The target was arsenate reductase: MEIWINPACSKCRSAISLLDAEGADYTVRRYLEDVPSEDEIRAVLDRLGLEPWDITRTQEAAAKELGLKEWAREAGSRDRWVKALAAHPKLIQRPIITAEDGTAVVARTDEAVRDALSR

The starting binder was a 122-residue nanobody (VHH): EVKLVESGGGLVQPGGSLRLSCAASGFTFSLEYAAWYRQTPGKQRDLVADIFGDGEPKYGDSVKGRFTISRDNTKNTVYLQMNSLKPEDTAVYYCTAWVEFGGGRGKFRRSWGQGTQVTVSS

Folding the sequences together gives this model.
Amino acid sequence: MEIWINPACSKCRSAISLLDAEGADYTVRRYLEDVPSEDEIRAVLDRLGLEPWDITRTQEAAAKELGLKEWAREAGSRDRWVKALAAHPKLIQRPIITAEDGTAVVARTDEAVRDALSR
Amino acid sequence: EVKLVESGGGLVQPGGSLRLSCAASGFTFSLEYAAWYRQTPGKQRDLVADIFGDGEPKYGDSVKGRFTISRDNTKNTVYLQMNSLKPEDTAVYYCTAWVEFGGGRGKFRRSWGQGTQVTVSS
């Protein structure tokens, strides 16, 4: 099990607290320090079963600067969105847990964290 | 190959004090997350205290004001100062920390110590 976190994020702290209380074994990726490549982002999106715009934090300054609200959300635009996430990792929604079965979830609730543990 | 080793546990009378230490052996100079948990038989581990990044320490409600967590990154050691001990503080105390791995900064493995017994009894 791997978790992508930002220590400043309260949802990340909640997820860690729950994993620790359950005695889970996990590894941590601080994705703002160890920035994911485009290929790693594509891989995590495949494990999530989501599109890049589904995990984009549109309230970030970079999102407004790039005009992400105007970008098409379709297959032809996917590579452009992935490049934006790799160039601006603050845009990536967190935490993301990759479960033992290789699937992933955006774990922003206790229920989502417990779901990841059961997989 | 980092090991966390707790020490400083033992038998103490109610109202007494103990200082637990958790030393990280191996090559680790930045403990981004460190915590103490405690466990009684048949129950889940309960958070006692943690330190996360540059943020303020957090404490479990039953120990707040009595216990203090601290760390010394130059010695790779985490401490728990326990004052005004009560019989209900009797438990095995575990330290945990994120230990850097893979040669890259920003990747950590969660590691646990083996635990140290604290017994508060007259």

Residues are numbered sequentially along each chain, without an antibody numbering scheme. The site combined a target helix carrying Arg13, Ile16 and Asp20, strands carrying Ile5 and Thr27 through Arg30, and loop residues such as Pro7 and Asp34. The nanobody's CDR3 ran along the Thr27 strand, while CDR1 and CDR2 reached the helix and its surroundings. All complexes here were computed, so every contact and binding outcome is a prediction rather than a measurement. Each variant was built from, and compared with, the incumbent, meaning the best design so far.

## Variant 1: p.Phe52Ile and p.Phe108Thr

Combining p.Phe52Ile in CDR2 with p.Phe108Thr in CDR3 weakened the modelled interaction. Ile52 still lay against target Pro7 and Arg13 but no longer reached Ile5. Thr108 kept the backbone hydrogen bond to target Val28 but lost the ring's packing against Val28 and Arg30, and binder Lys107 lost its salt bridge to target Asp34. Reduced nonpolar coverage was a plausible cause, though neither mutation was tested alone.

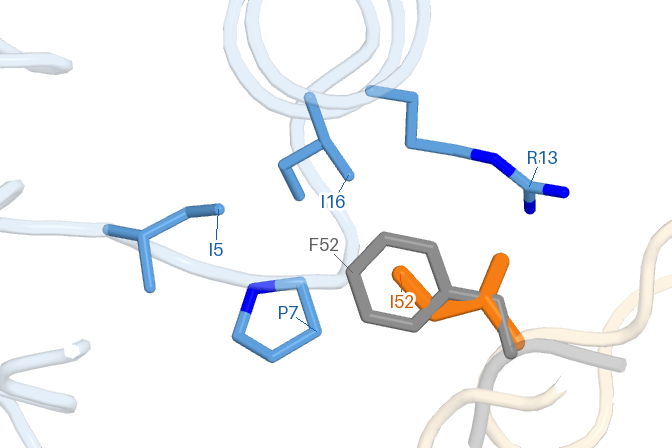
The p.Phe52Ile site beside target Ile5, Pro7, Arg13 and Ile16, with the old side chain gray, the new one orange and target residues blue. Each close-up shows one of several predicted models, with close polar atoms joined by dashes; the discussion ignores those that don't recur across predictions.

## Variant 2: p.Glu32Arg

With p.Glu32Arg in CDR1, the modelled interaction became far weaker. Glu32 had formed a salt bridge with target Arg30, so the charge reversal probably set two positive groups against each other. The variant could not be placed reliably on the target, leaving its contacts unknown.

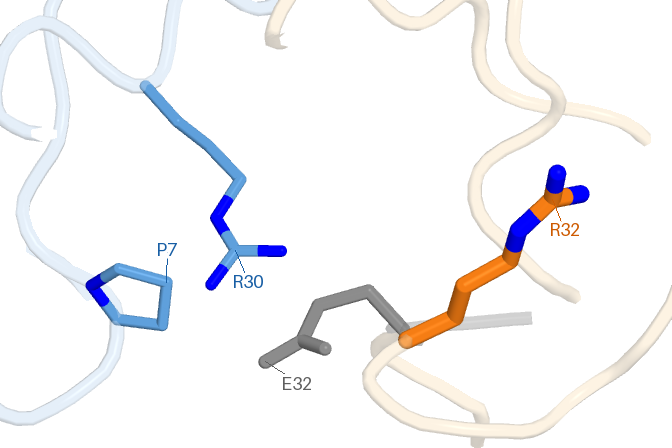
The p.Glu32Arg site with target Pro7 and Arg30.

## Variant 3: p.Lys107Arg

The CDR3 mutation p.Lys107Arg strengthened the modelled interaction. Lysine had paired with target Asp34, whereas arginine also formed salt bridges with target Glu2 and Glu40 and rested against Arg29 despite their shared charge. Its broad guanidinium group may have spanned this acidic patch more readily. This variant replaced the starting design as the incumbent.

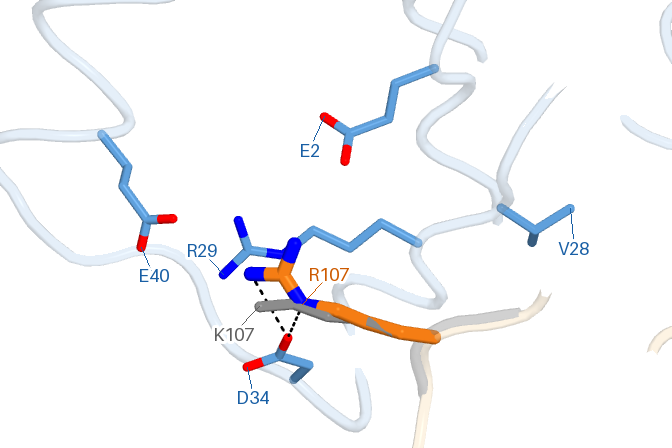
The p.Lys107Arg site among target Glu2, Val28, Arg29, Asp34 and Glu40.

## Variant 4: p.Lys58Arg

In CDR2, p.Lys58Arg left the modelled interaction essentially unchanged. Lys58 had pressed against the similarly charged target Arg13, while Arg58 only grazed Arg13 and Ser17. Binder Tyr37 lost a hydrogen bond to target Asp20, and binder Asp50 lost a salt bridge to target Arg13. Reduced repulsion may have offset those losses. Lys58 stayed.

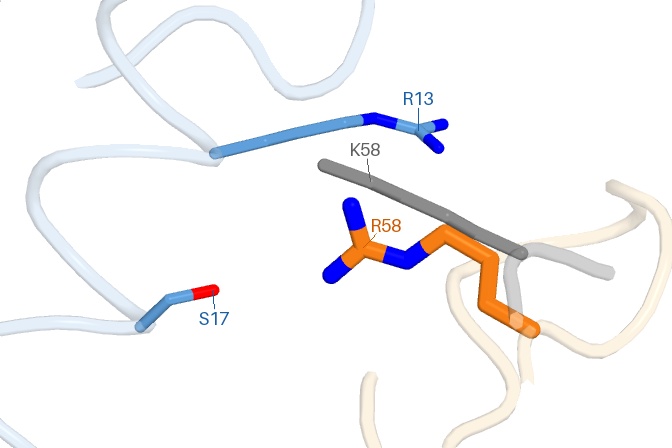
The p.Lys58Arg site with target Arg13 and Ser17.

## Variant 5: p.Arg107Tyr

The modelled interaction got weaker with p.Arg107Tyr. Tyrosine packed against target Arg29 and hydrogen-bonded to it, but the salt bridges to Glu2, Asp34 and Glu40 were gone. This suggested that the acidic patch preferred a positive partner, and Arg107 was retained.

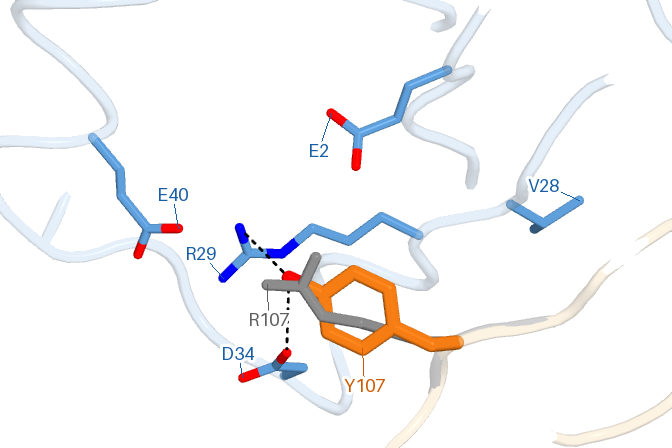
The p.Arg107Tyr site among target Glu2, Val28, Arg29, Asp34 and Glu40.

## Variant 6: p.Trp98Val

Introducing p.Trp98Val into CDR3 gave a weaker modelled interaction. The indole had covered target Ile5, Ile16 and Val28, and valine, apparently too short to reach that hydrophobic patch, made no lasting contact. The salt bridges from binder Glu32 and Asp50 also disappeared. New packing by binder Arg45 and Arg109 elsewhere did not make up the difference, so Trp98 stayed.

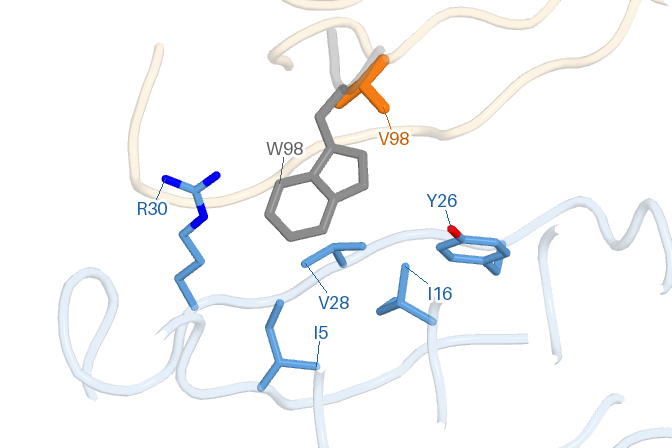
The p.Trp98Val site with target Ile5, Ile16, Tyr26, Val28 and Arg30.

## Variant 7: p.Gly55Met

Introducing p.Gly55Met into CDR2 made the modelled interaction stronger. Glycine had made no persistent contact, whereas methionine lay along target Ala8, Cys9, Ser10 and Arg13. A flexible nonpolar chain probably helped by covering unused surface, although its neighbours shifted too: binder Tyr33 engaged target Asp20, and binder Phe52 reached target Cys12. The incumbent now carried Met55 and Arg107.

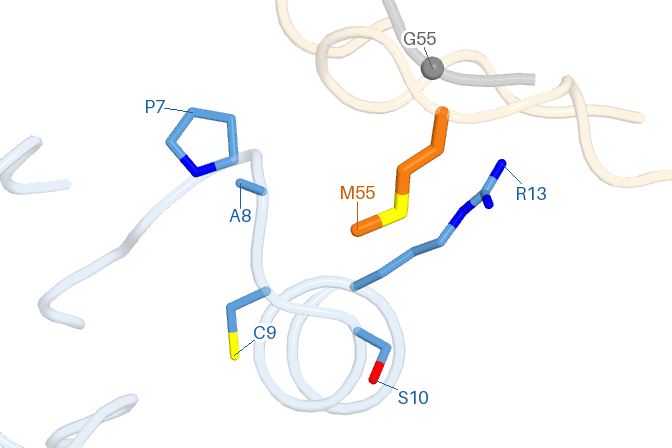
The p.Gly55Met site with target Pro7, Ala8, Cys9, Ser10 and Arg13, the old binder superimposed on the new pose.

## Variant 8: p.Phe52Leu and p.Lys58Arg

Together, p.Phe52Leu and p.Lys58Arg weakened the modelled interaction. Leu52 kept target Pro7 and Arg13 but gave up Cys12 and Ile16. Arg58 hydrogen-bonded to target Ser17 while bringing its charge against Arg13, and binder Met55 lost target Cys9 and Ser10. Either thinner packing or repulsion could have been responsible, and the pair was not carried forward.

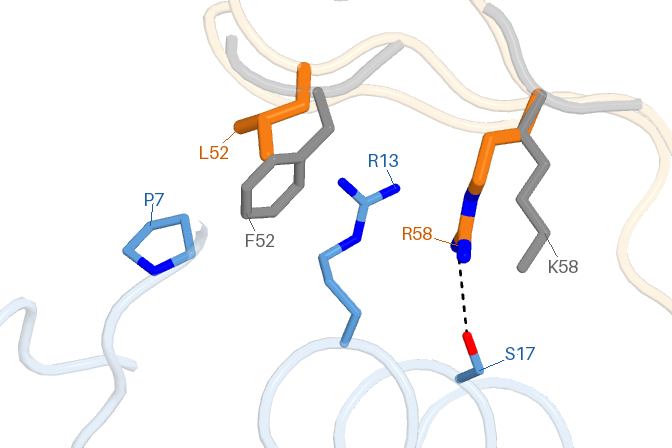
The p.Phe52Leu and p.Lys58Arg sites with target Pro7, Arg13 and Ser17, the old binder superimposed on the new pose.

## Variant 9: p.Arg107Lys

After the reversion p.Arg107Lys, the modelled interaction was about as strong as before. Lysine kept the salt bridge to target Asp34 but not those to Glu2 and Glu40, while binder Glu32 gained packing against target Arg30. Arginine's earlier advantage therefore seemed to depend on the surrounding design, with positive charge the more consistent preference. The incumbent kept Arg107.

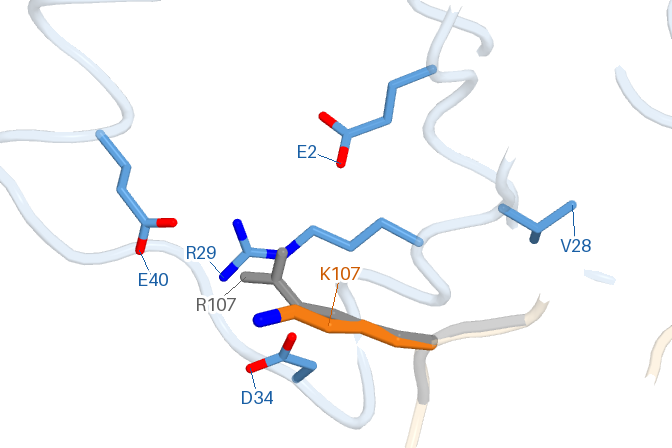
The p.Arg107Lys site among target Glu2, Val28, Arg29, Asp34 and Glu40.

## Variant 10: p.Tyr33Val

The CDR1 mutation p.Tyr33Val made little difference to the modelled interaction. Tyrosine had contacted target Ile16 and hydrogen-bonded to Asp20, whereas valine merely brushed Ile16. The contacts did not explain why that loss was tolerated, and the incumbent was unchanged.

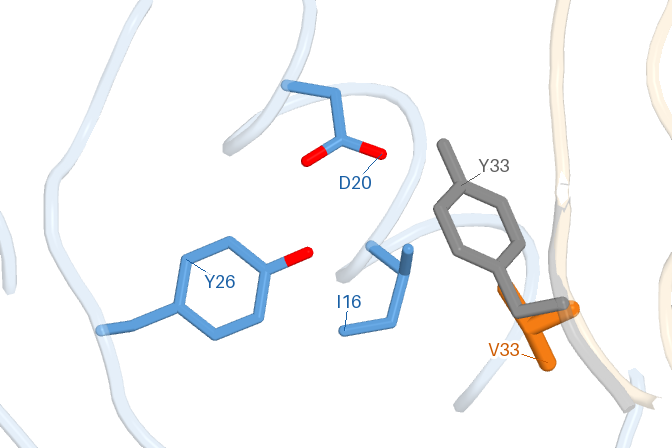
The p.Tyr33Val site with target Ile16, Asp20 and Tyr26.

## Variant 11: p.Phe52Leu and p.Gly106Ile

Pairing p.Phe52Leu with p.Gly106Ile in CDR3 left the modelled interaction far weaker. Leu52 again lost target Cys12 and Ile16. Gly106 had made a backbone hydrogen bond with target Arg30, but Ile106 sat only loosely near that strand. A branched side chain may have prevented the close backbone approach that glycine allowed, although its effect was not isolated. The pair was dropped.

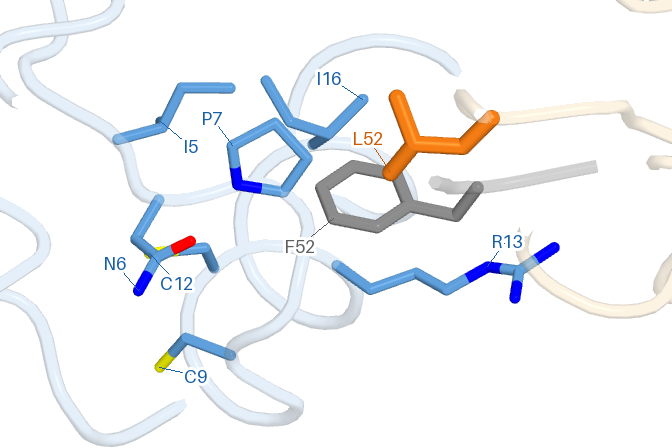
The p.Phe52Leu site with target Ile5, Asn6, Pro7, Cys9, Cys12, Arg13 and Ile16.

## Variant 12: p.Lys58Phe and p.Phe108His

With p.Lys58Phe and p.Phe108His, the modelled interaction weakened sharply. Phe58, like the incumbent's lysine, hardly met the target. His108 preserved the backbone bond to target Val28 and the packing against Val28 and Arg30, even adding a hydrogen bond to Arg30. Elsewhere, binder Tyr33 lost target Asp20 and binder Phe52 lost target Cys12. A more polar ring at 108 may have contributed, but the contacts did not account for so large a drop. Neither mutation was kept.

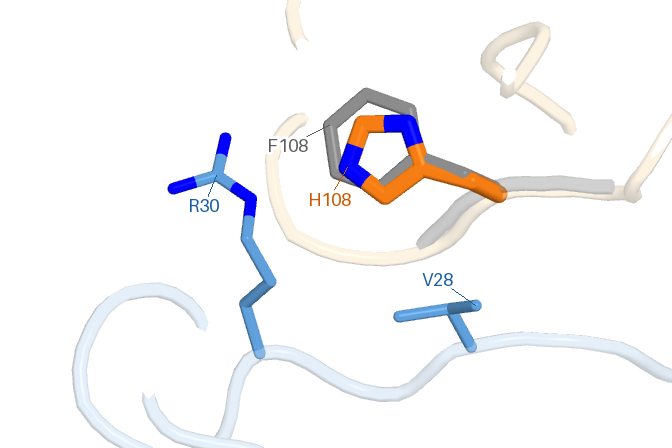
The p.Phe108His site with target Val28 and Arg30.

## Variant 13: p.Thr96His

At the base of CDR3, p.Thr96His produced a weaker modelled interaction. Threonine had scarcely reached target Asp20, while histidine packed against it and formed a hydrogen bond. However, binder Tyr33 lost its packing against that aspartate, and binder Phe52 lost target Ile16. The ring may have disturbed its surroundings more than the new bond repaid, and Thr96 stayed.

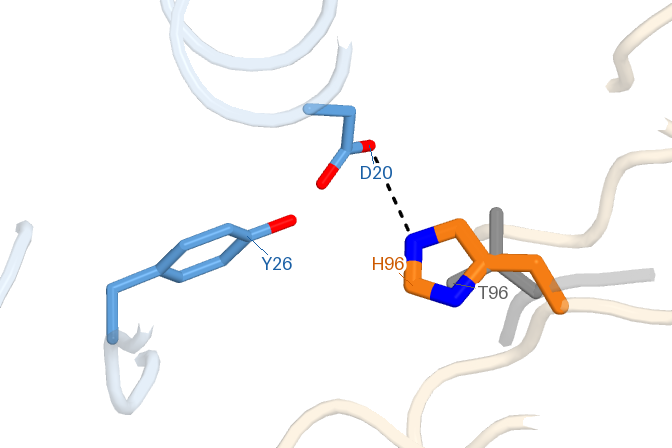
The p.Thr96His site with target Asp20 and Tyr26.

## Variant 14: p.Glu32Leu and p.Phe52Leu

Together, p.Glu32Leu and p.Phe52Leu strengthened the modelled interaction. Glu32 had paired with target Arg30 but also sat near the negative Glu33, whereas Leu32 packed against Pro7 and Arg30 without that conflict. Leu52 kept target Pro7 and Arg13 while losing Cys12 and Ile16. Binder Lys58 gained a hydrogen bond to target Ser17, binder Trp98 reached target Tyr26, and binder Tyr33 lost its hold on the helix.

Trading mixed electrostatics for nonpolar packing at 32 was a plausible explanation, since the other Leu52 combinations had fared worse, but no variant separated the two mutations. Both entered the incumbent.

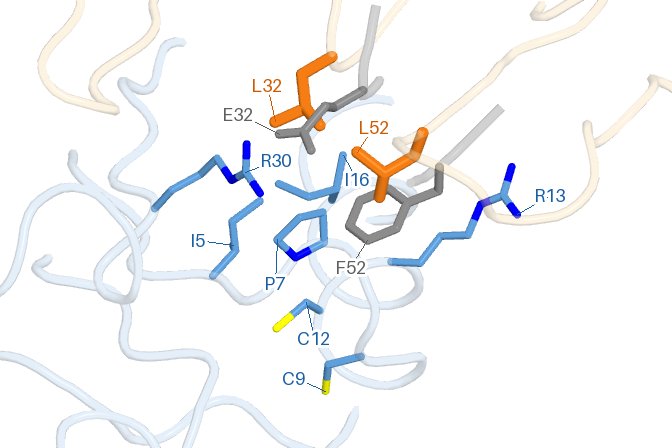
The p.Phe52Leu and p.Glu32Leu sites with target Ile5, Pro7, Cys9, Cys12, Arg13, Ile16 and Arg30.

## Variant 15: p.Phe101Ile

The CDR3 mutation p.Phe101Ile weakened the modelled interaction. The phenyl ring had rested on target Thr27, which isoleucine only skimmed, and binder Arg110 lost its hydrogen bond to target Tyr26. Reach and shape seemed to matter here beyond hydrophobicity, and Phe101 was retained.

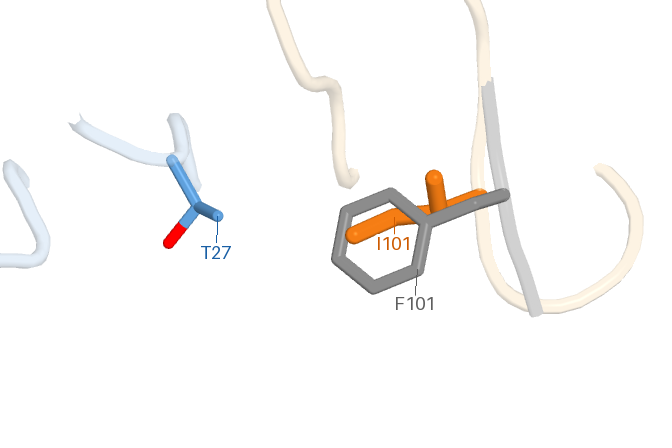
The p.Phe101Ile site with target Thr27.

## Variant 16: p.Lys58Arg and p.Phe108Tyr

With p.Lys58Arg and p.Phe108Tyr, the modelled interaction held roughly steady. Arg58 reproduced lysine's contacts with target Arg13 and Ser17. Tyr108 kept the backbone bond and packing with target Val28 but no longer lay against Arg30. These conservative mutations were tolerated as a pair, without displacing the incumbent.

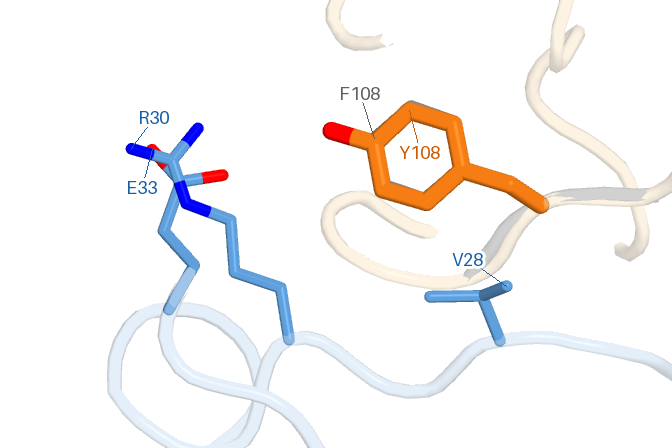
The p.Phe108Tyr site with target Val28, Arg30 and Glu33.

## The final design and the target's preferences

Variant 14 was the best overall, carrying p.Glu32Leu, p.Phe52Leu, p.Gly55Met and p.Lys107Arg. Its modelled interaction was far stronger than the starting design's.

Its sequence was: EVKLVESGGGLVQPGGSLRLSCAASGFTFSLLYAAWYRQTPGKQRDLVADILGDMEPKYGDSVKGRFTISRDNTKNTVYLQMNSLKPEDTAVYYCTAWVEFGGGRGRFRRSWGQGTQVTVSS

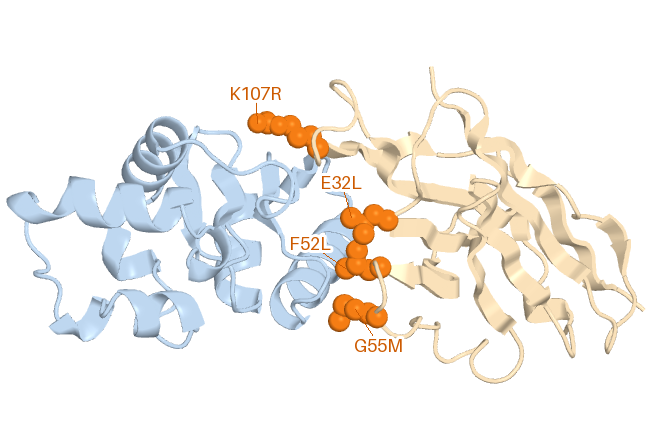
The whole final complex, with the target pale blue, the binder pale orange and side chains that differ from the start as orange spheres.

The predictions favored a CDR3 whose backbone paired with target Val28 and Arg30, using Gly106 and a phenylalanine or tyrosine at 108. Around that pairing they favored large aromatics, with Trp98 over the target's hydrophobic patch and Phe101 on target Thr27. Position 107 did best with a positive side chain facing target Asp34. Binder Asp50 and Arg110 formed salt bridges with target Arg13 and Asp20 respectively, but neither was varied.

Near target Pro7 and Arg13, the predictions favored nonpolar coverage from Met55 and from Leu32 together with Leu52. Binder position 33 tolerated valine, and 58 could accept arginine. The changes to avoid, according to these models, were arginine at 32, histidine at 96, smaller aliphatic residues at 98 or 101, and uncharged tyrosine at 107. Bulk at 106 and threonine or histidine at 108 also looked unfavorable, though each was seen only alongside another mutation.